# A minibinder against 50S ribosomal protein L17

The starting design is a 66-residue helical minibinder that rests its first and third helices on the strands and neighbouring surface of its target, 50S ribosomal protein L17.

Target sequence: MRHRKNFYKLKRKRSHRKCLLSNLAYNLIKYKIIRTTLIKAKSLRQYLEPILTKSKINTINNIRLVLKYLKNKVIINYLFNKIGPIIKKRNGGYLRIIKTNNRIGDNSKMALIMFVDKIL

Starting binder sequence: MSPDELIFELVDVRQAFLDAGKDKRKKAGYLARFRRLYAQLREFGEAGRELIDIAEKMLRVMEALQ

Predicted complex (target, then binder):
């Protein structure tokens, strides 16, 4: 009946996770293909897909919304001027994740995350 | 090296290539290393097809940027 207790400690770490996702987003926008853990790749895709949708239309409102998430004006300018036009014809599905096996030891599952379109 | 290890190394070498900027000597060195690793990945044939296709796309863009 009532099974939820005391999971609010995880909320304190959400600002650190957002900073990590913002850094991963910066690297993905910069390099267009990055490697990370599968868990981080899935989280990054959820975080970045709505931002990419906004980047297709270069307006002050969209820039302000994206600034809340990326916080780096240089990468936001690149996103709206270079990436946005290339992905404009897509409606979602801008990023692809390729699961790979662990490389050494009992490490977490790894993945590649990349843009579907040729932006490389 | 396994296909997974090879593609991770290829991604790392590509990042170094891109970070070299205008340094033609460094870019040529990284591209040569990329090609050597790519040849090893290709030896896996159909078993590595998805990763081979990704690596080929990376290579074509790197060659255009050289």
């Amino acid at each position: 009946m009532r099974h939820r207790k005391n999971f609010y400690k995880l909320k304190r770490k959400r600002s650190h996770r957002k900073c990590l996702l913002s850094n991963l987003a910066y690297n993905l926008i910069k390099y267009k293909i990055i490697r990370t853990t599968l868990i981080k790749a899935k989280s990054l895709r959820q975080y970045l897909e709505p931002i990419l949708t906004k980047s297709k239309i270069n307006t002050i409102n969209n820039i302000r919304l994206v600034l809340k998430y990326l916080k780096n004006k240089v990468i936001i300018n690149y996103l709206f001027n270079k990436i946005g036009p290339i992905i404009k014809k897509r409606n979602g599905g801008y990023l692809r994740i390729i699961k790979t096996n662990n490389r050494i030891g009992d490490n977490s599952k790894m993945a590649l995350i990349m843009f579907v379109d040729k932006i490389l | 090296m396994s296909p997974d290890e090879l593609i991770f190394e290829l991604v790392d070498v590509r990042q170094a290539f891109l970070d070299a900027g205008k340094d033609k000597r460094k870019k040529a060195g990284y591209l040569a290393r990329f090609r050597r690793l790519y040849a090893q990945l290709r030896e896996f044939g159909e078993a590595g097809r998805e990763l081979i296709d990704i690596a080929e796309k990376m290579l074509r863009v790197m060659e255009a940027l050289q």

Helix 1 supplies most of the interface. Near its beginning, binder Asp4 meets the target loop at Thr100 and Asn101. Binder Ile7 and Phe8 cover target Leu112, binder Asp12 pairs with target Arg35, and the binder's Arg14, Gln15, Leu18 and Asp19 gather around target Tyr31. On helix 3, binder Glu50 pairs with target Arg96, while Ile54, Met58 and Val61 follow a nonpolar strip formed by the target's Ile98, Met114, Ile33 and Leu120.

All structures and binding effects described here are computational predictions, with no experimental measurement behind them. Each candidate carries one mutation and is compared with the baseline, the best design up to that point.

## 1. V61T

Binder Val61, on helix 3, lies against Leu120, the target's terminal residue. With threonine in its place, the candidate is a better predicted binder and becomes the baseline. Thr61 keeps the Leu120 contact, so the contacts alone do not explain the gain. Threonine has valine's branched shape with a hydroxyl replacing one methyl, which may suit a partly exposed position.

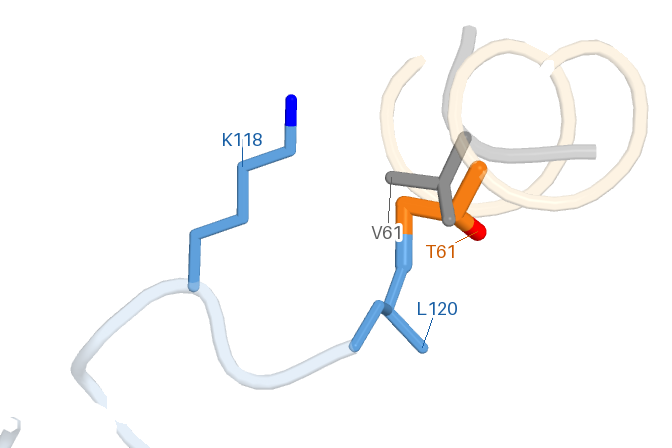
V61T beside target Lys118 and Leu120, with the old side chain in gray, the new one in orange and target residues in blue. Here and below, any dashes link polar atoms that lie close in one sampled model; the text follows the consensus of the predictions, so the two can differ.

## 2. L51Y

Leu51, also on binder helix 3, only grazes target Ile98. Changing it to tyrosine gives a much poorer predicted binder, and leucine stays. No reliable bound arrangement emerges. The larger ring may crowd the interface or disturb the packing of the binder's own helices.

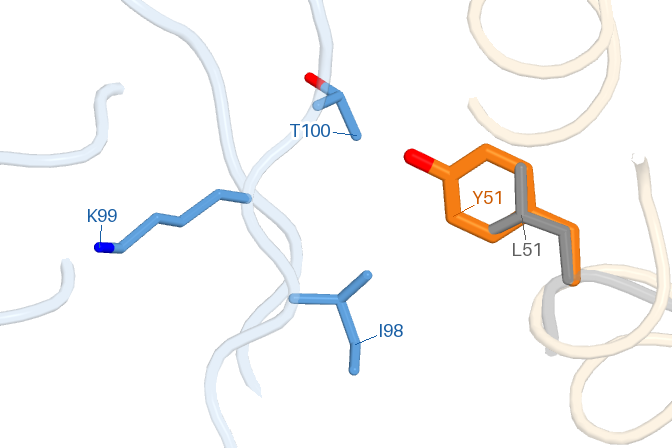
L51Y superimposed on the baseline pose, with target Ile98, Lys99 and Thr100.

## 3. D4E

Binder Asp4 sits against target Thr100 and Asn101 and hydrogen-bonds to the Asn101 backbone. Glutamate keeps the charge and adds one methylene. This candidate is a far poorer predicted binder and is set aside.

Glu4 makes only glancing contact with target Lys99 and Thr100, and the binder shifts. Its Asp19 loses a salt bridge that the baseline makes with target Lys30, while its Glu50 and Ile54 come away from target Ile98. Aspartate's shorter reach probably helps hold both helices in register.

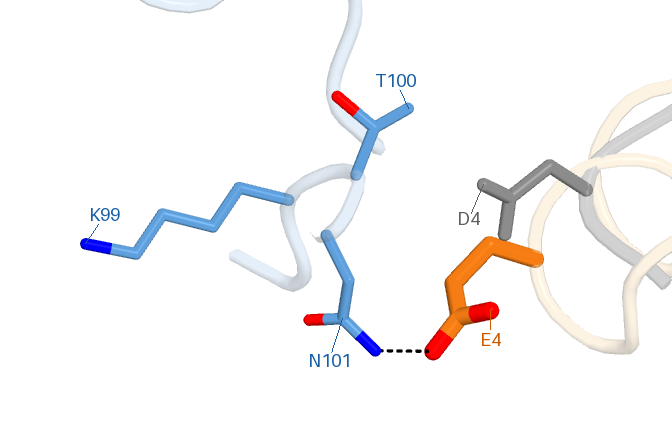
D4E next to target Lys99, Thr100 and Asn101.

## 4. D12L

Leucine replaces binder Asp12, the salt-bridge partner of target Arg35. The result is a much poorer predicted binder, so the baseline stands. The candidate cannot be placed on the target with confidence. A likely cause is that a hydrocarbon side chain offers nothing to balance the arginine's charge.

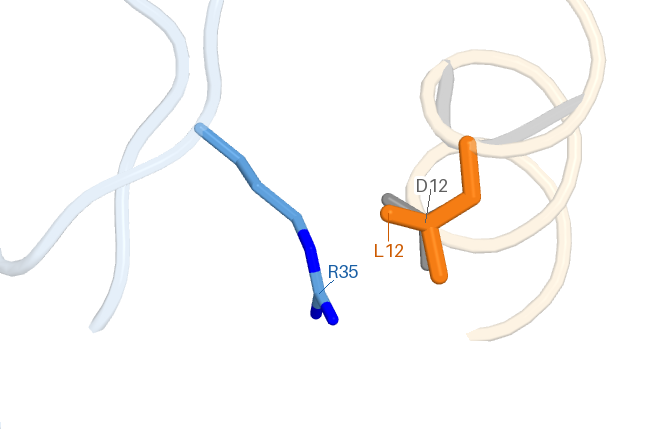
D12L overlaid on the baseline pose, with target Arg35.

## 5. Q15E

Binder Gln15 rests on target Tyr31, and glutamate turns its amide into a carboxylate of similar size. The candidate proves a far poorer predicted binder and is dropped. Glu15 still touches Tyr31, which points to charge more than shape. A carboxylate is costly to shield from water against an aromatic ring, and it may also repel the binder's Asp12 and Asp19 on adjacent helical turns.

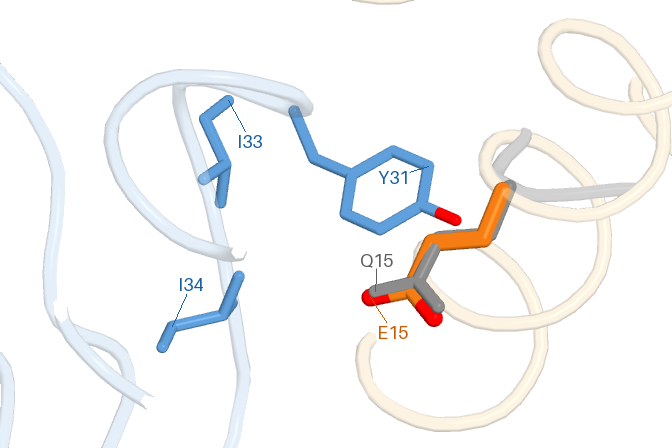
Q15E with target Tyr31, Ile33 and Ile34.

## 6. D12Q

Here binder Asp12, paired with target Arg35, becomes glutamine, which is polar but neutral. This makes a much poorer predicted binder, and aspartate is retained. The modelled complex has no dependable geometry. Taken with D12L, the result suggests that polarity alone is insufficient and that the site needs the negative charge, perhaps at aspartate's particular length.

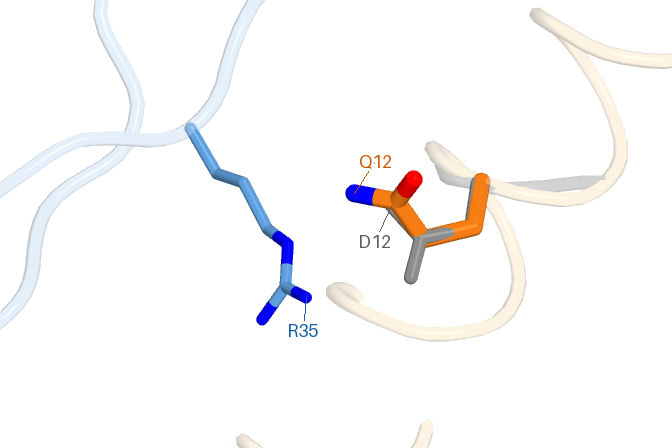
D12Q placed on the baseline pose, with target Arg35.

## 7. F8I

The ring of binder Phe8 touches target Arg35, Thr100, Met110 and Leu112. With isoleucine there, the candidate is a far poorer predicted binder and is not kept. Its position on the target is uncertain. Shorter and branched close to the backbone, isoleucine probably gives up the ring's broad contact without offering any polar interaction in return.

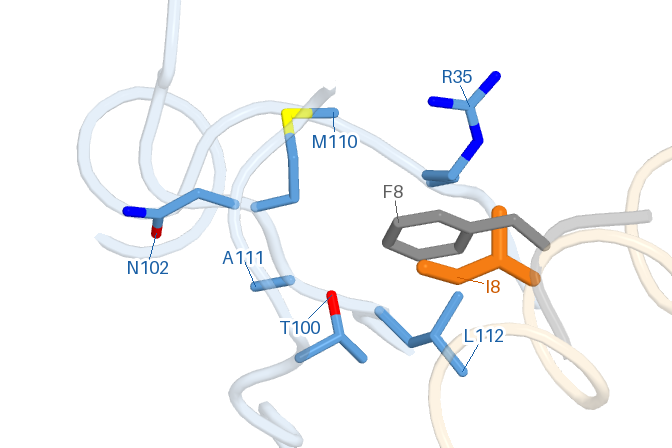
F8I among target Arg35, Thr100, Met110 and Leu112.

## 8. F8Y

Tyrosine adds a hydroxyl to binder Phe8, keeping the ring that meets target Arg35, Thr100, Met110 and Leu112. A much poorer predicted binder results, leaving the baseline unchanged. There is no trustworthy pose from which to read new contacts. The hydroxyl, fixed at the tip of a rigid ring, may land where it has neither room nor a partner.

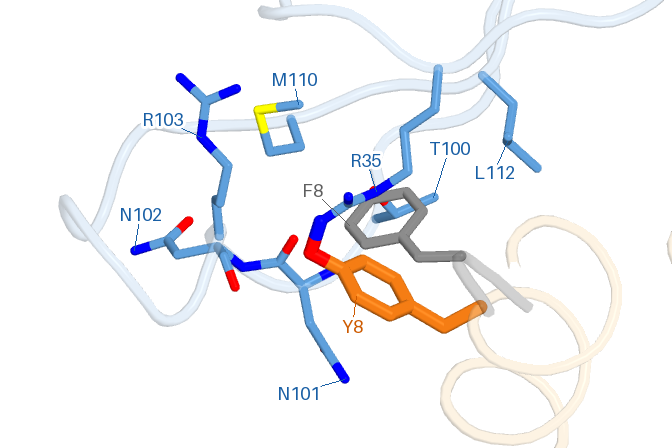
F8Y with target Arg35, Met110, Leu112 and the loop from Thr100 to Arg103.

## 9. I7Y

Binder Ile7, which makes a nonpolar contact with target Leu112, is mutated to tyrosine. The candidate is a far poorer predicted binder, and Ile7 remains. No well-defined complex is predicted, plausibly because the space between helix 1 and the target strand cannot take a long ring with a polar tip.

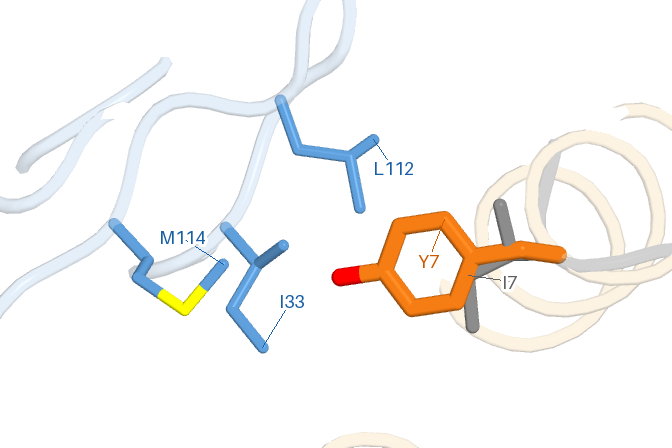
I7Y superimposed on the baseline pose, with target Ile33, Leu112 and Met114.

## 10. L18A

Binder Leu18 leans on target Tyr31, and alanine trims it to a methyl group. This yields a poorer predicted binder, which is not carried forward. Ala18 still reaches Tyr31 but presumably covers less of the ring.

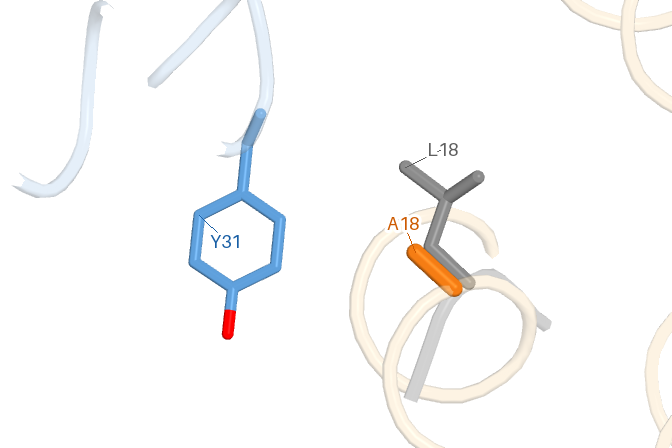
L18A beside target Tyr31.

## 11. F8E

Glutamate puts a flexible, charged side chain where binder Phe8 contacts target Arg35, Thr100, Met110 and Leu112. The candidate is a better predicted binder, and the baseline now carries both F8E and V61T.

Glu8 stays against Arg35 and Thr100 and adds a hydrogen bond to Thr100, although it gives up Met110 and Leu112. Elsewhere, binder Val11 settles onto target Leu112 and binder Glu50 loses its packing against target Ile98. The hydrogen bond and a negative charge near Arg35 probably outweigh the loss of the ring, with Val11 taking over some of its nonpolar role.

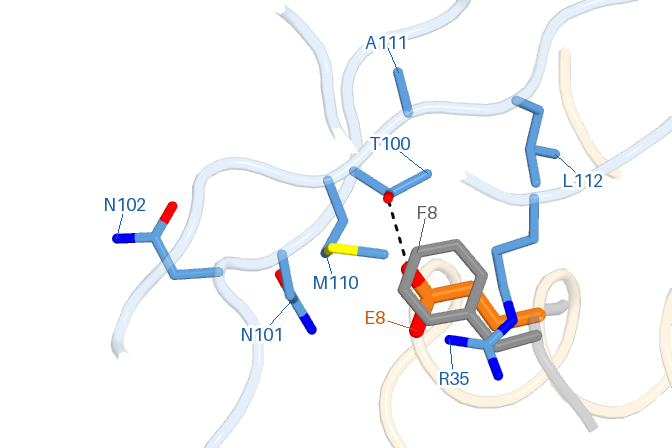
F8E among target Arg35, Thr100, Met110 and Leu112.

## 12. E50Q

Binder Glu50 lies along target Arg96 and forms a salt bridge with it. Glutamine preserves the shape and removes the charge. The outcome is a much poorer predicted binder, so Glu50 stays. Gln50 merely brushes target Arg96 and Ile98, suggesting that the charge pair is what secures this part of helix 3.

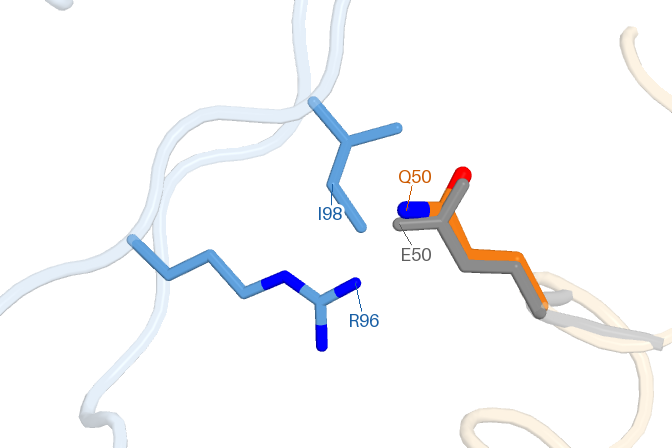
E50Q with target Arg96 and Ile98.

## 13. I54W

Tryptophan replaces binder Ile54, which meets target Ile98 and Met114 on the nonpolar strip. This candidate is a far poorer predicted binder and is discarded. Its binding mode is unresolved. Although tryptophan is also hydrophobic, its bulk probably keeps helix 3 from lying close to the strands.

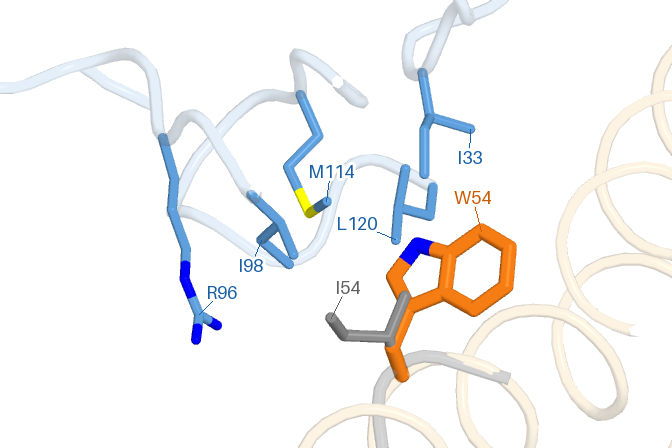
I54W overlaid on the baseline pose, with target Ile33, Arg96, Ile98, Met114 and Leu120.

## 14. E8L

Binder Glu8 touches target Arg35 and Thr100 and hydrogen-bonds to the latter. Substituting leucine produces a much poorer predicted binder, and glutamate is kept. Leu8 contacts target Arg35 and Met110 but no longer engages Thr100. The added nonpolar contact apparently cannot repay the loss of the hydrogen bond and the charge.

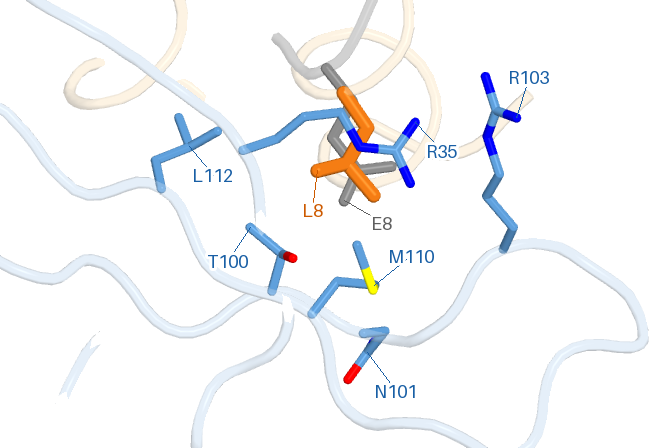
E8L with target Arg35, Thr100, Met110 and Leu112.

## 15. E8T

Threonine offers a short, neutral, polar alternative to binder Glu8, which spans target Arg35 and Thr100. The candidate is a poorer predicted binder, and the baseline holds. Thr8 keeps only the Arg35 contact, and binder Asp12 loses its salt bridge to that arginine. Threonine seems too short to reach Thr100, and position 8 may also influence how Arg35 faces Asp12.

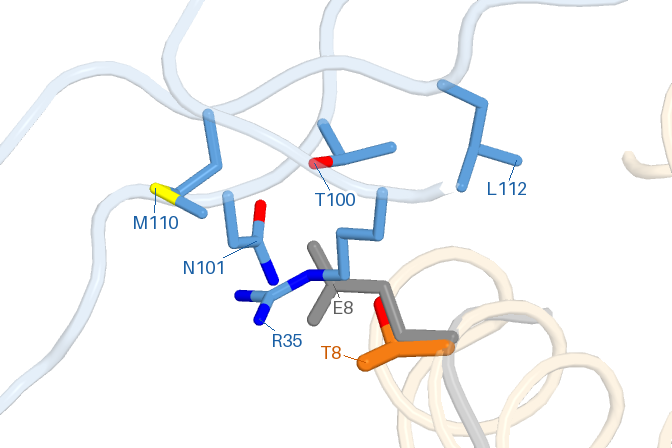
E8T near target Arg35, Thr100, Met110 and Leu112.

## 16. T61V

This mutation returns binder Thr61, in contact with target Leu120, to the original valine, now with Glu8 present. The reversion is a poorer predicted binder, so threonine is carried on. Valine touches Leu120 too, and the contacts again leave the difference unexplained. The predicted preference for threonine holds with either phenylalanine or glutamate at position 8.

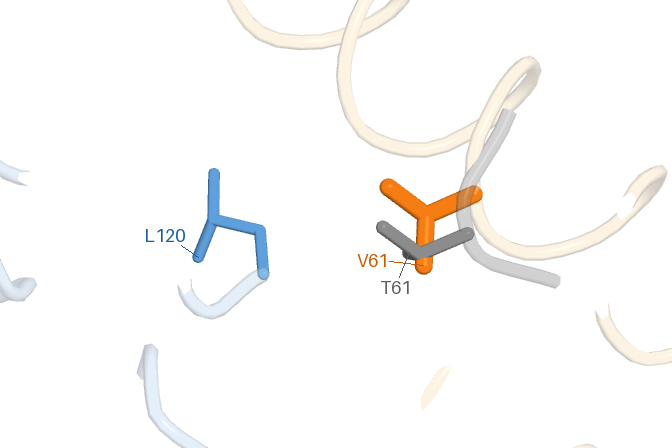
T61V beside target Leu120.

## 17. R14W

In the baseline, binder Arg14 hydrogen-bonds to the target backbone at Tyr31 and Leu120. With tryptophan in its place, the candidate is a far poorer predicted binder and goes no further. No convincing docked arrangement is found. Arginine's long chain and several donors can link separate parts of the target, which a rigid indole probably cannot do.

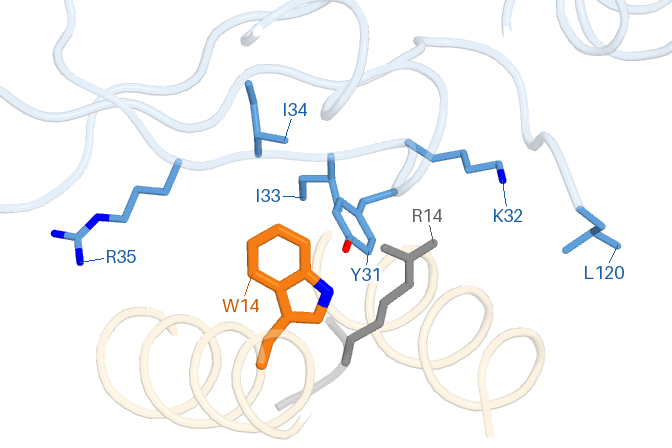
R14W with target Leu120 and the stretch from Tyr31 to Arg35.

## 18. Q15I

Binder Gln15, lying against target Tyr31, is exchanged for nonpolar isoleucine. The candidate is a better predicted binder and becomes the baseline. Ile15 has the same partner, so the gain probably comes from a hydrocarbon surface suiting the aromatic ring better than an amide does. That reading also fits Q15E, where adding charge was strongly disfavoured.

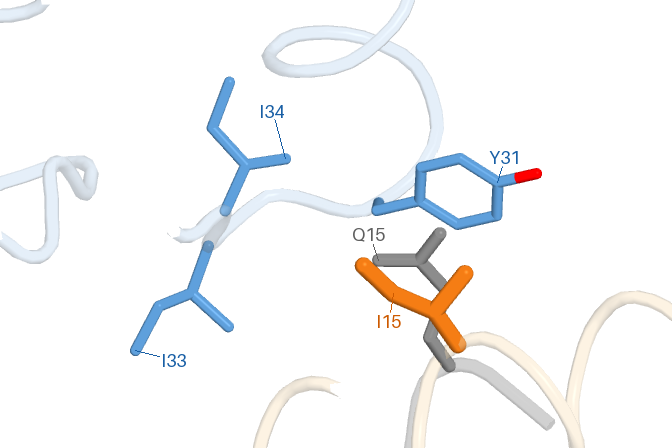
Q15I with target Tyr31, Ile33 and Ile34.

## The resulting design

The best design is candidate 18, which combines F8E, Q15I and V61T. It is a far better predicted binder than the starting design, and its interface is modelled with confidence.

Final binder sequence: MSPDELIEELVDVRIAFLDAGKDKRKKAGYLARFRRLYAQLREFGEAGRELIDIAEKMLRTMEALQ

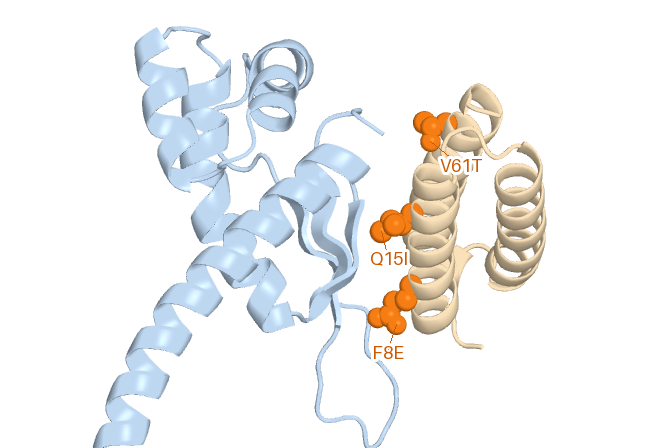
The whole final complex, with the target in pale blue, the binder in pale orange and the side chains changed by F8E, Q15I and V61T as orange spheres.

## What this target wants from a binder

The predictions favour acidic side chains placed precisely against the target's basic and polar groups. Binder Asp12 pairs with target Arg35 and binder Glu50 with target Arg96, while binder Asp19 engages target Lys30 and Tyr31. Glutamate is the best residue tried at binder position 8, where it reaches both target Arg35 and Thr100. Position 4 prefers aspartate to glutamate, and in the final model it touches target Thr100 and hydrogen-bonds to Asn102.

Around these polar anchors, the models favour medium-sized aliphatic residues. Binder Ile7 and Val11 cover target Leu112, with Val11 also reaching target Ile33 and Ile34. Binder Ile54 and Met58 meet target Met114 and Ile33, respectively. Target Tyr31 is best served by the binder's Ile15 and Leu18 against it and Arg14 bonded to its backbone, while threonine is preferred to valine at binder position 61, beside target Leu120. Binder Val11, Asp19 and Met58 are never mutated, so their roles rest on modelled contacts alone.

The predictions argue against neutralising binder positions 8, 12 or 50, lengthening Asp4, placing a negative charge at 15, trimming Leu18, or putting large aromatic rings at 7, 14, 51 or 54. Even a conservative mutation can be costly to predicted binding when it alters the reach or charge of a polar anchor.